The starting design was an antibody Fv that sat across a loop of a Marinifilaceae DNA-binding protein (possibly a single domain of it), with each chain reaching a helix on one side of that loop. All structures and effects on binding described here came from computation, not from experiment.

Target sequence: MSLELQEEFVQVRRVDLSALISEFRELKEKIEANTLDYQLDQLCGTSRMVSSPVVCKILGWSRSTFNRRLVDEFNPIPMTKDGRDWVMSREVFTKYYNETYNPQN

Starting design: VH: QVQLVQSGAEVKKPGSSVKVSCKASGDTLSNYVNSWVRQAPGQGLEWMGGIIPKYGVTNYAPKFQDTVTITADKSTNTVYMEMRSLRSEDTAVYYCASPLYDPDDGKKIAPWGQGTLVTVSS VL: QSALTQPASVSGSPGQSITISCTGTSSDDGFDSPVSWYQQHPGKAPKLMIFDDSKRPSGVSNRFSGSKSGNTASLTISGLQVEDEADYYCSSVDLSSLSRVFGGGTKLTVL

Binder residues carry H: or L: for the heavy or light chain and are numbered sequentially along each chain; residues without a prefix belong to the target. CDR-H1 and CDR-H3 gathered around Glu73 and Phe74 in the target loop. CDR-H2 covered Pro76 and Pro78 and reached the helix bearing Val92, Lys95, Tyr96 and Glu99. The light chain lay against Asn67, Leu70 and Val71 on the other helix and against the strand residues Lys81 and Trp86. Each round was compared with the baseline, the best design up to that point.

Round 1 combined L:P34W and L:R100N, and what the pair did, basically, was reduce predicted binding sharply. L:Pro34 in CDR-L1 had rested against Arg68 and Val71, and L:Arg100 in CDR-L3 had formed a salt bridge with Glu73. The variant could not be placed reliably. Tryptophan may have been too bulky, and neutral asparagine could not replace the charge pairing.

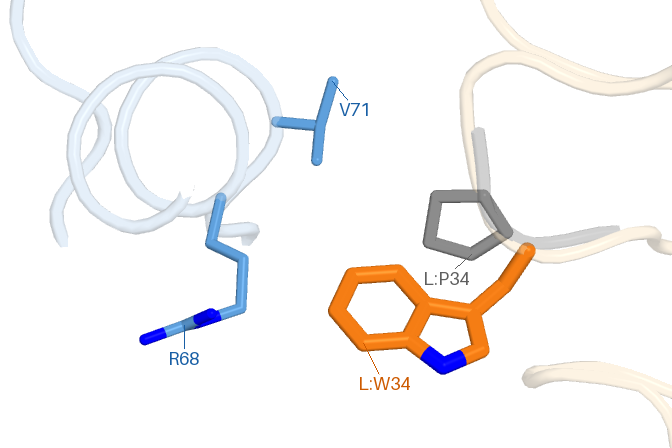
L:P34W beside Arg68 and Val71, with the old side chain in gray, the new one in orange and target residues in blue. The close-ups each come from a single predicted structure, whose polar contacts are dashed; the discussion ignores those that don't recur across predictions.

Round 2 brought H:K54W and H:Y55Q into CDR-H2, a large downgrade to modelled binding. H:Lys54 had paired with Glu99 and hydrogen-bonded to Lys95 through the backbone, while H:Tyr55 lay among Pro78, Val92, Lys95 and Tyr96. No trustworthy pose emerged. Polar glutamine was probably a poor replacement for a ring in that largely nonpolar patch, though the tryptophan may also have hurt.

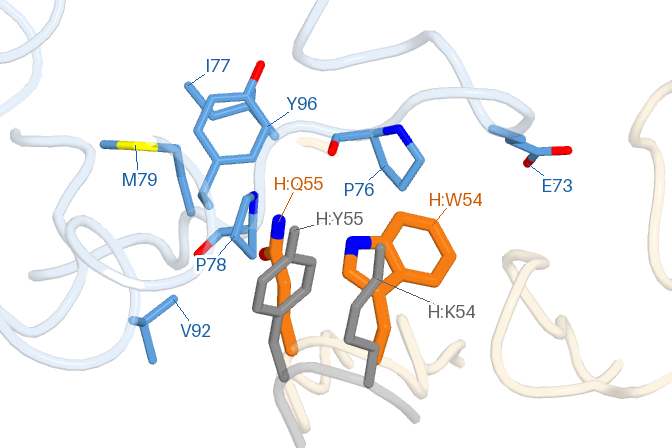
H:Y55Q and H:K54W laid onto the earlier design's pose, near Pro76, Pro78, Val92 and Tyr96.

Round 3 tried H:N31S with H:K108F, and binding-wise the variant was predicted to be impaired. H:Asn31 in CDR-H1 had grazed Phe74 and Pro76, whereas serine made no consistent contact. Phenylalanine at H:108 in CDR-H3 met Phe74 as lysine had, so the ring found no new partner. H:Val33 also lost its backbone hydrogen bond and packing with Glu73.

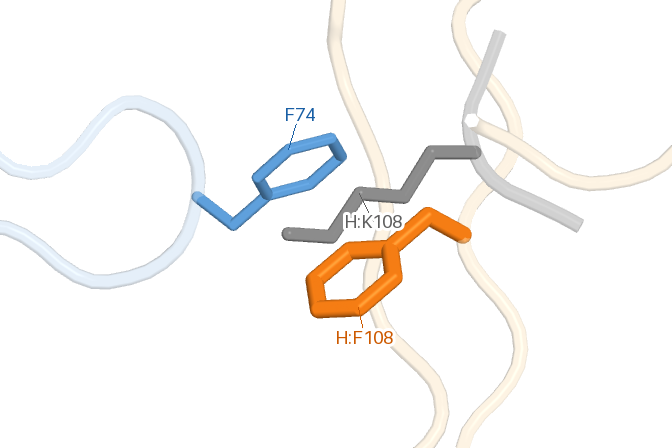
H:K108F next to Phe74.

Round 4 paired H:P99E with L:S33Y. Against the target, the variant was computed to perform far worse than the baseline. H:Pro99 in CDR-H3 had nestled against Glu73 and Phe74, and L:Ser33 in CDR-L1 had only brushed Val71. The new arrangement was too uncertain to read, but glutamate beside Glu73 plausibly caused repulsion, and tyrosine may have crowded the helix.

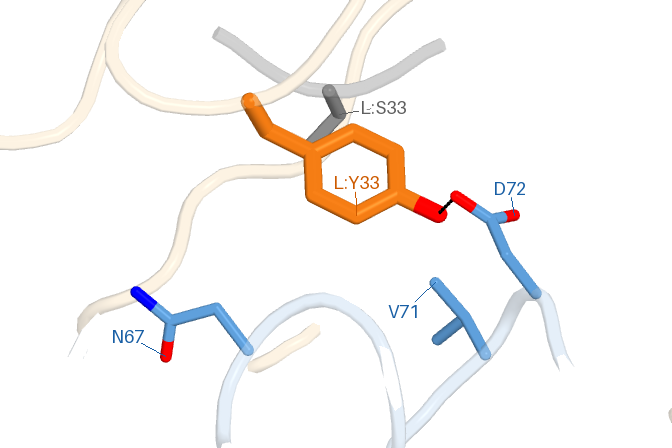
L:S33Y near Asn67, Val71 and Asp72.

Round 5 made H:Y55V and L:P34W, which, according to the prediction, left the binder much worse at holding the target. Again there was no dependable pose. Valine is nonpolar but probably too short to span the patch from Pro78 to Tyr96, and the bulky tryptophan by Val71 was an equally possible cause.

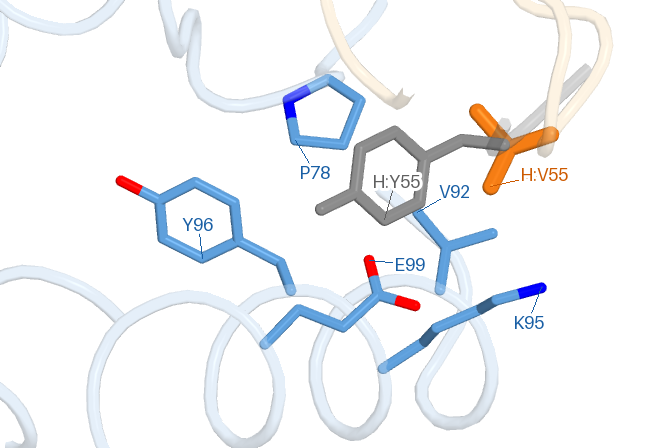
H:Y55V among Pro78, Val92, Lys95, Tyr96 and Glu99.

Round 6 introduced H:L100W and H:K108V in CDR-H3, and their net effect was to reduce predicted binding. Tryptophan stayed at the fringe of Phe74, like the leucine before it, and valine kept the contact that lysine had made with that ring. The framework residue L:Phe51 gained contact with Phe74 while H:Val33 let go of Glu73, suggesting a shift in how the loop was held.

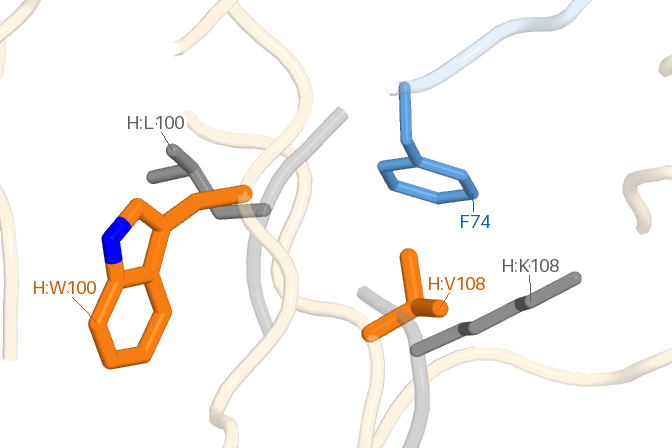
H:K108V and H:L100W around Phe74.

Round 7 tested H:I109L with L:L95F, a roughly neutral pair for modelled binding, and the baseline stayed. H:109 in CDR-H3 only skimmed Phe74 with either side chain. L:Leu95 in CDR-L3 had lain along Asn67, Leu70 and Val71, and phenylalanine kept only Asn67, so some of that packing appeared dispensable.

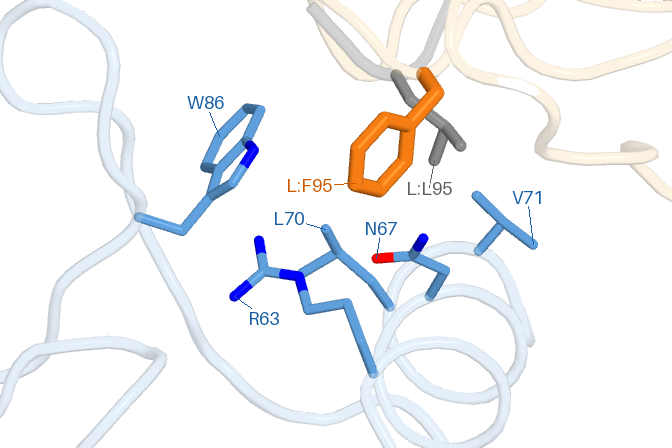
L:L95F with Arg63, Asn67, Leu70, Val71 and Trp86.

Round 8 combined H:Y55F and H:L100D, and predicted binding was impaired. Phenylalanine retained tyrosine's packing partners, and aspartate remained as marginal to Phe74 as leucine had been. The contacts did not explain the decline. The missing hydroxyl or an added negative charge near the loop bearing Glu73 could have been responsible.

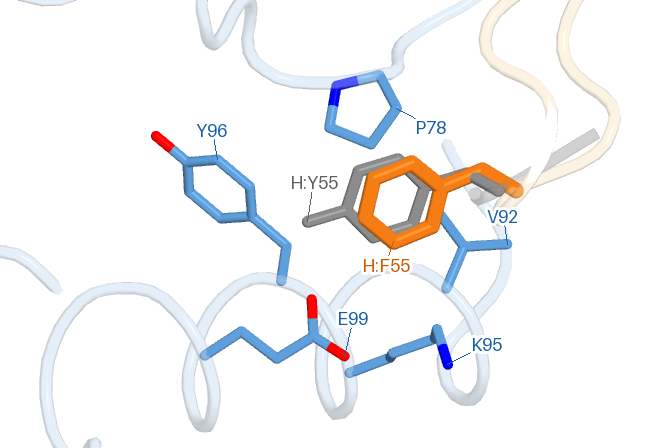
H:Y55F facing Pro78, Val92, Lys95, Tyr96 and Glu99.

Round 9 placed H:I52V and H:T58R in CDR-H2, and the variant performed worse than the baseline in the model. Valine, shorter than isoleucine, kept Pro76 but lost Pro78, while H:58 stayed peripheral to Thr80. The hydrogen bonds from H:Lys54 to Lys95 and from H:Asn59 to the Met79 backbone disappeared, as did a like-charge approach of H:Lys74 to Lys95. The wider CDR seemed to have been disturbed.

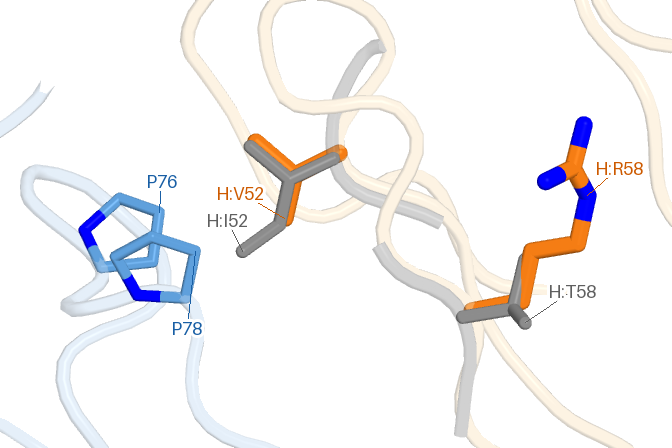
H:I52V and H:T58R, with Pro76 and Pro78.

Round 10 made H:N59L and L:R100A, and according to the prediction the binder held the target far less well. H:Asn59 in CDR-H2 had touched Thr80 and hydrogen-bonded to the Met79 backbone. Leucine's side chain cannot make that bond, and alanine cannot form a salt bridge with Glu73. Either loss might explain why no convincing pose was found.

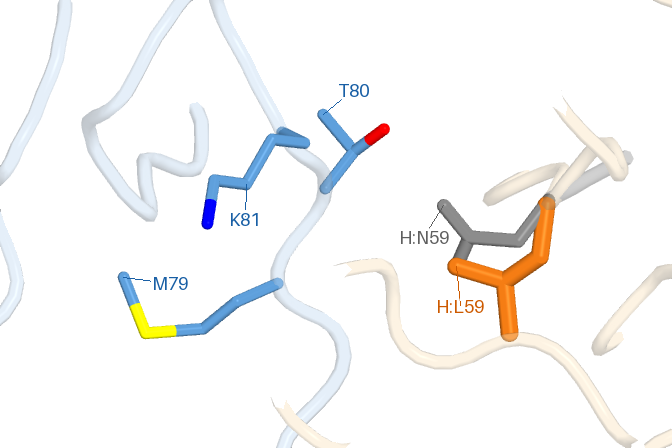
H:N59L near Met79, Thr80 and Lys81.

Round 11 joined H:Y55V to H:K108V, which basically cut predicted binding steeply. Small branched side chains replaced those facing the Pro78 patch and Phe74, and the complex could not be modelled with confidence. H:K108V had been part of a milder decline in round 6, so suspicion fell mainly on the loss of the H:Tyr55 ring.

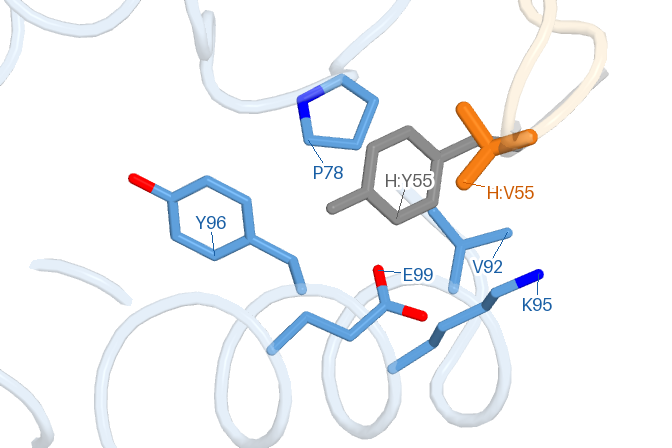
H:Y55V opposite Pro78, Val92, Lys95, Tyr96 and Glu99.

Round 12 brought H:I52H and H:I109R, an upgrade to computed binding, and both were carried into a new baseline. Histidine made no persistent contact where isoleucine had covered Pro76 and Pro78, and arginine remained at the edge of Phe74. L:Phe51 came against Glu73 and Phe74, while H:Tyr32 left Phe74 and H:Val33 left Glu73. The loop seemed to have settled toward the light chain, but similar changes had accompanied the decline in round 6, so the gain had no clear explanation.

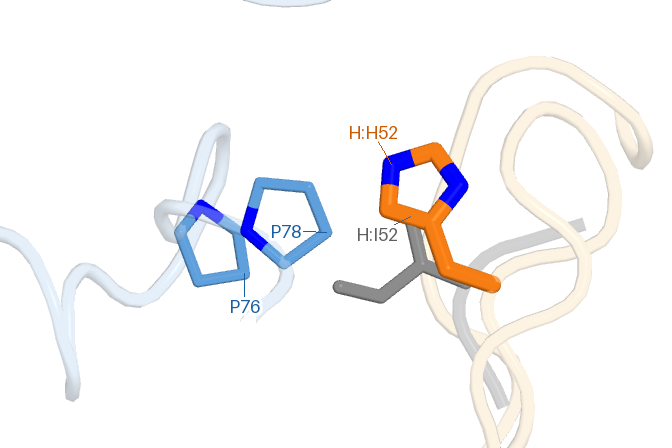
H:I52H beside Pro76 and Pro78.

Round 13 tried H:V57I with L:L95N, and binding was predicted to be severely impaired. Isoleucine in CDR-H2 kept Pro78 and added Thr80. L:Leu95 had rested on Asn67 in this baseline, whereas asparagine only grazed Asn67, Leu70, Val71 and Trp86. Given the neutral round with phenylalanine, L:95 may need a nonpolar side chain, although the isoleucine could not be cleared.

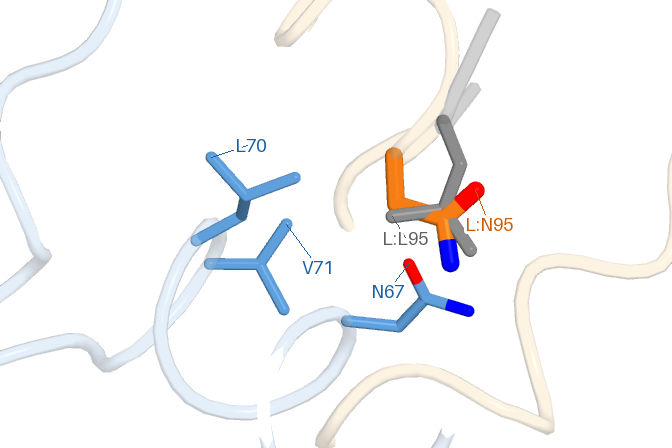
L:L95N alongside Asn67, Leu70 and Val71.

Round 14 paired H:Y55V with L:S96L, and the modelled variant performed far worse than the baseline. Valine reached Pro78 and Val92 but lost Lys95, Tyr96 and the hydrogen bond that tyrosine made to Glu99 in this baseline, supporting the idea that it was too short. Leucine in CDR-L3 gave up the backbone hydrogen bond to Lys81 for faint contact with Lys81 and Trp86. L:Tyr38 gained a hydrogen bond to Glu73, and H:Tyr101 lost Phe74.

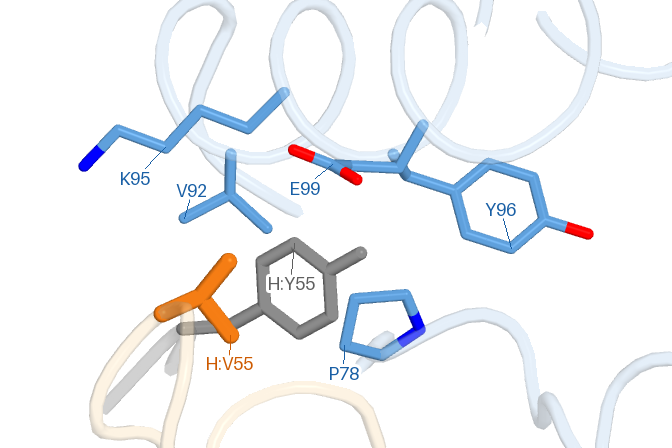
H:Y55V with Pro78, Val92, Lys95, Tyr96 and Glu99.

Round 15 made H:P99V and L:L98Y, which the prediction rated much worse at holding the target. Valine still met Glu73 and Phe74, and tyrosine in CDR-L3 kept leucine's contacts with Leu70 and Trp86 while adding Lys81. L:Phe51 slipped off Glu73. These modest changes did not account for so large a drop.

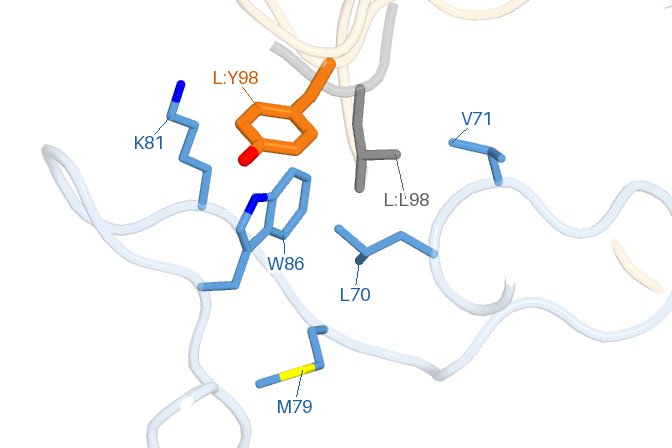
L:L98Y among Leu70, Val71, Met79, Lys81 and Trp86.

Round 16 combined H:Y55N and L:F51L, and what they did was lower predicted binding drastically. The substitutions removed one aromatic ring from the Pro78 patch and another from beside Glu73 and Phe74. No reliable pose remained, plausibly because the smaller side chains could not cover those surfaces.

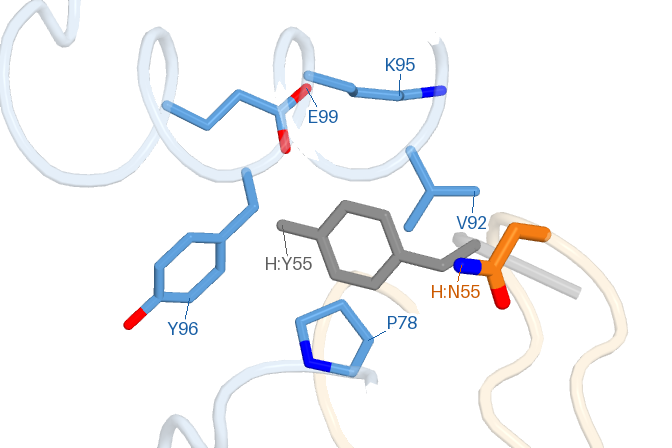
H:Y55N laid onto the earlier design's pose, near Pro78, Val92, Lys95, Tyr96 and Glu99.

Round 17 introduced H:K54L and H:P99N, an upgrade to modelled binding, and both joined the baseline. Leucine gave up the salt bridge to Glu99 but still lay against Lys95 and Glu99. Asparagine kept proline's packing with Glu73 and Phe74 and added hydrogen bonds to the side chain and backbone of Glu73, while L:Phe51 lost contact with that glutamate. A neutral hydrogen-bond donor seemed to suit H:99 better than an acid or valine, though neither substitution was tested alone.

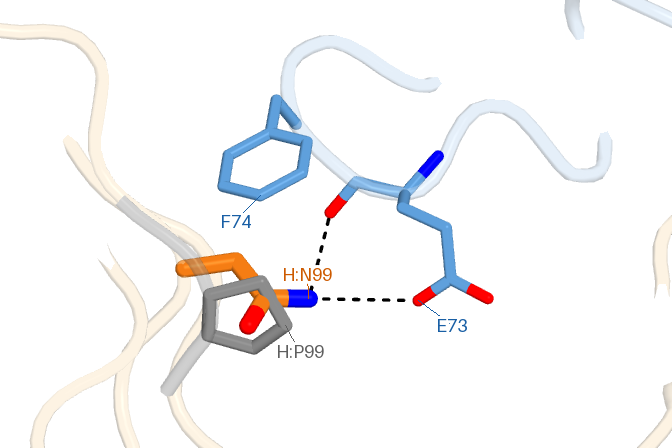
H:P99N beside Glu73 and Phe74.

Round 18 placed L:S96P and L:R100Y in CDR-L3, and binding-wise the variant was computed to be badly impaired. Proline preserved the backbone hydrogen bond to Lys81, but tyrosine lost arginine's salt bridge and had no stable target contact. H:Lys108 paired with Glu73 instead, while H:Asn99 lost its packing with Glu73 and Phe74, and H:Val33 left Pro76. Removing the arginine was the likelier cause.

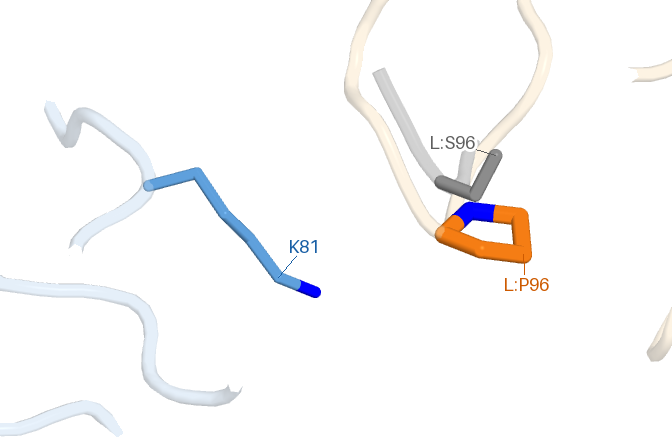
L:S96P next to Lys81.

The best design overall came from round 17 and carried H:I52H, H:K54L, H:P99N and H:I109R. It was predicted to bind better than the starting design, with moderate confidence in the interface. In its model, H:His52 touched Pro76 and L:Ser36 hydrogen-bonded to Glu73.

Final design: VH: QVQLVQSGAEVKKPGSSVKVSCKASGDTLSNYVNSWVRQAPGQGLEWMGGIHPLYGVTNYAPKFQDTVTITADKSTNTVYMEMRSLRSEDTAVYYCASNLYDPDDGKKRAPWGQGTLVTVSS VL: QSALTQPASVSGSPGQSITISCTGTSSDDGFDSPVSWYQQHPGKAPKLMIFDDSKRPSGVSNRFSGSKSGNTASLTISGLQVEDEADYYCSSVDLSSLSRVFGGGTKLTVL

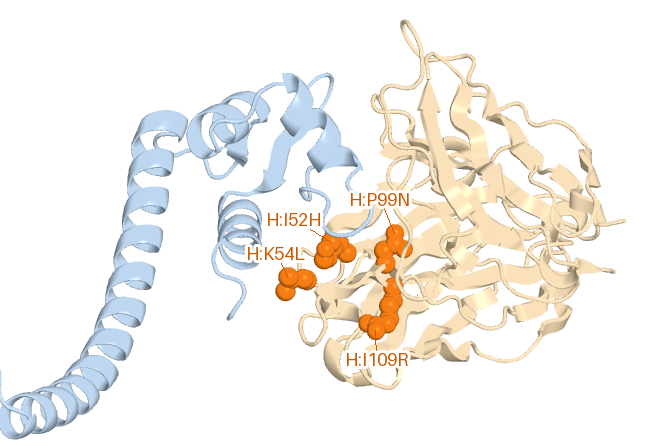
The whole final complex, with the target in pale blue, the binder in pale orange and side chains that differ from the start as orange spheres.

Substitutions always came in pairs, so the preferences of single positions remain inferences. The predictions favored a large aromatic side chain at H:55, preferably tyrosine, spanning Pro78, Val92, Lys95 and Tyr96. Around Glu73 they favored a positive charge at L:100 and a neutral hydrogen-bond donor at H:99. Phe74 was held by the ring of L:Phe51 and by H:Lys108. The helix from Asn67 to Val71, together with Trp86, suited compact nonpolar residues such as L:Pro34, L:Val93, L:Leu95 and L:Leu98, while L:Ser96 held Lys81 through the backbone. The salt bridge from H:54 to Glu99 and isoleucine at H:52 both appeared dispensable.

The predictions argued against shrinking H:55 or making it an amide, removing the arginine at L:100, adding acidic residues near Glu73, making L:95 polar, and putting bulky rings at L:33, L:34 or L:98. Touching more target residues did not by itself improve predicted binding.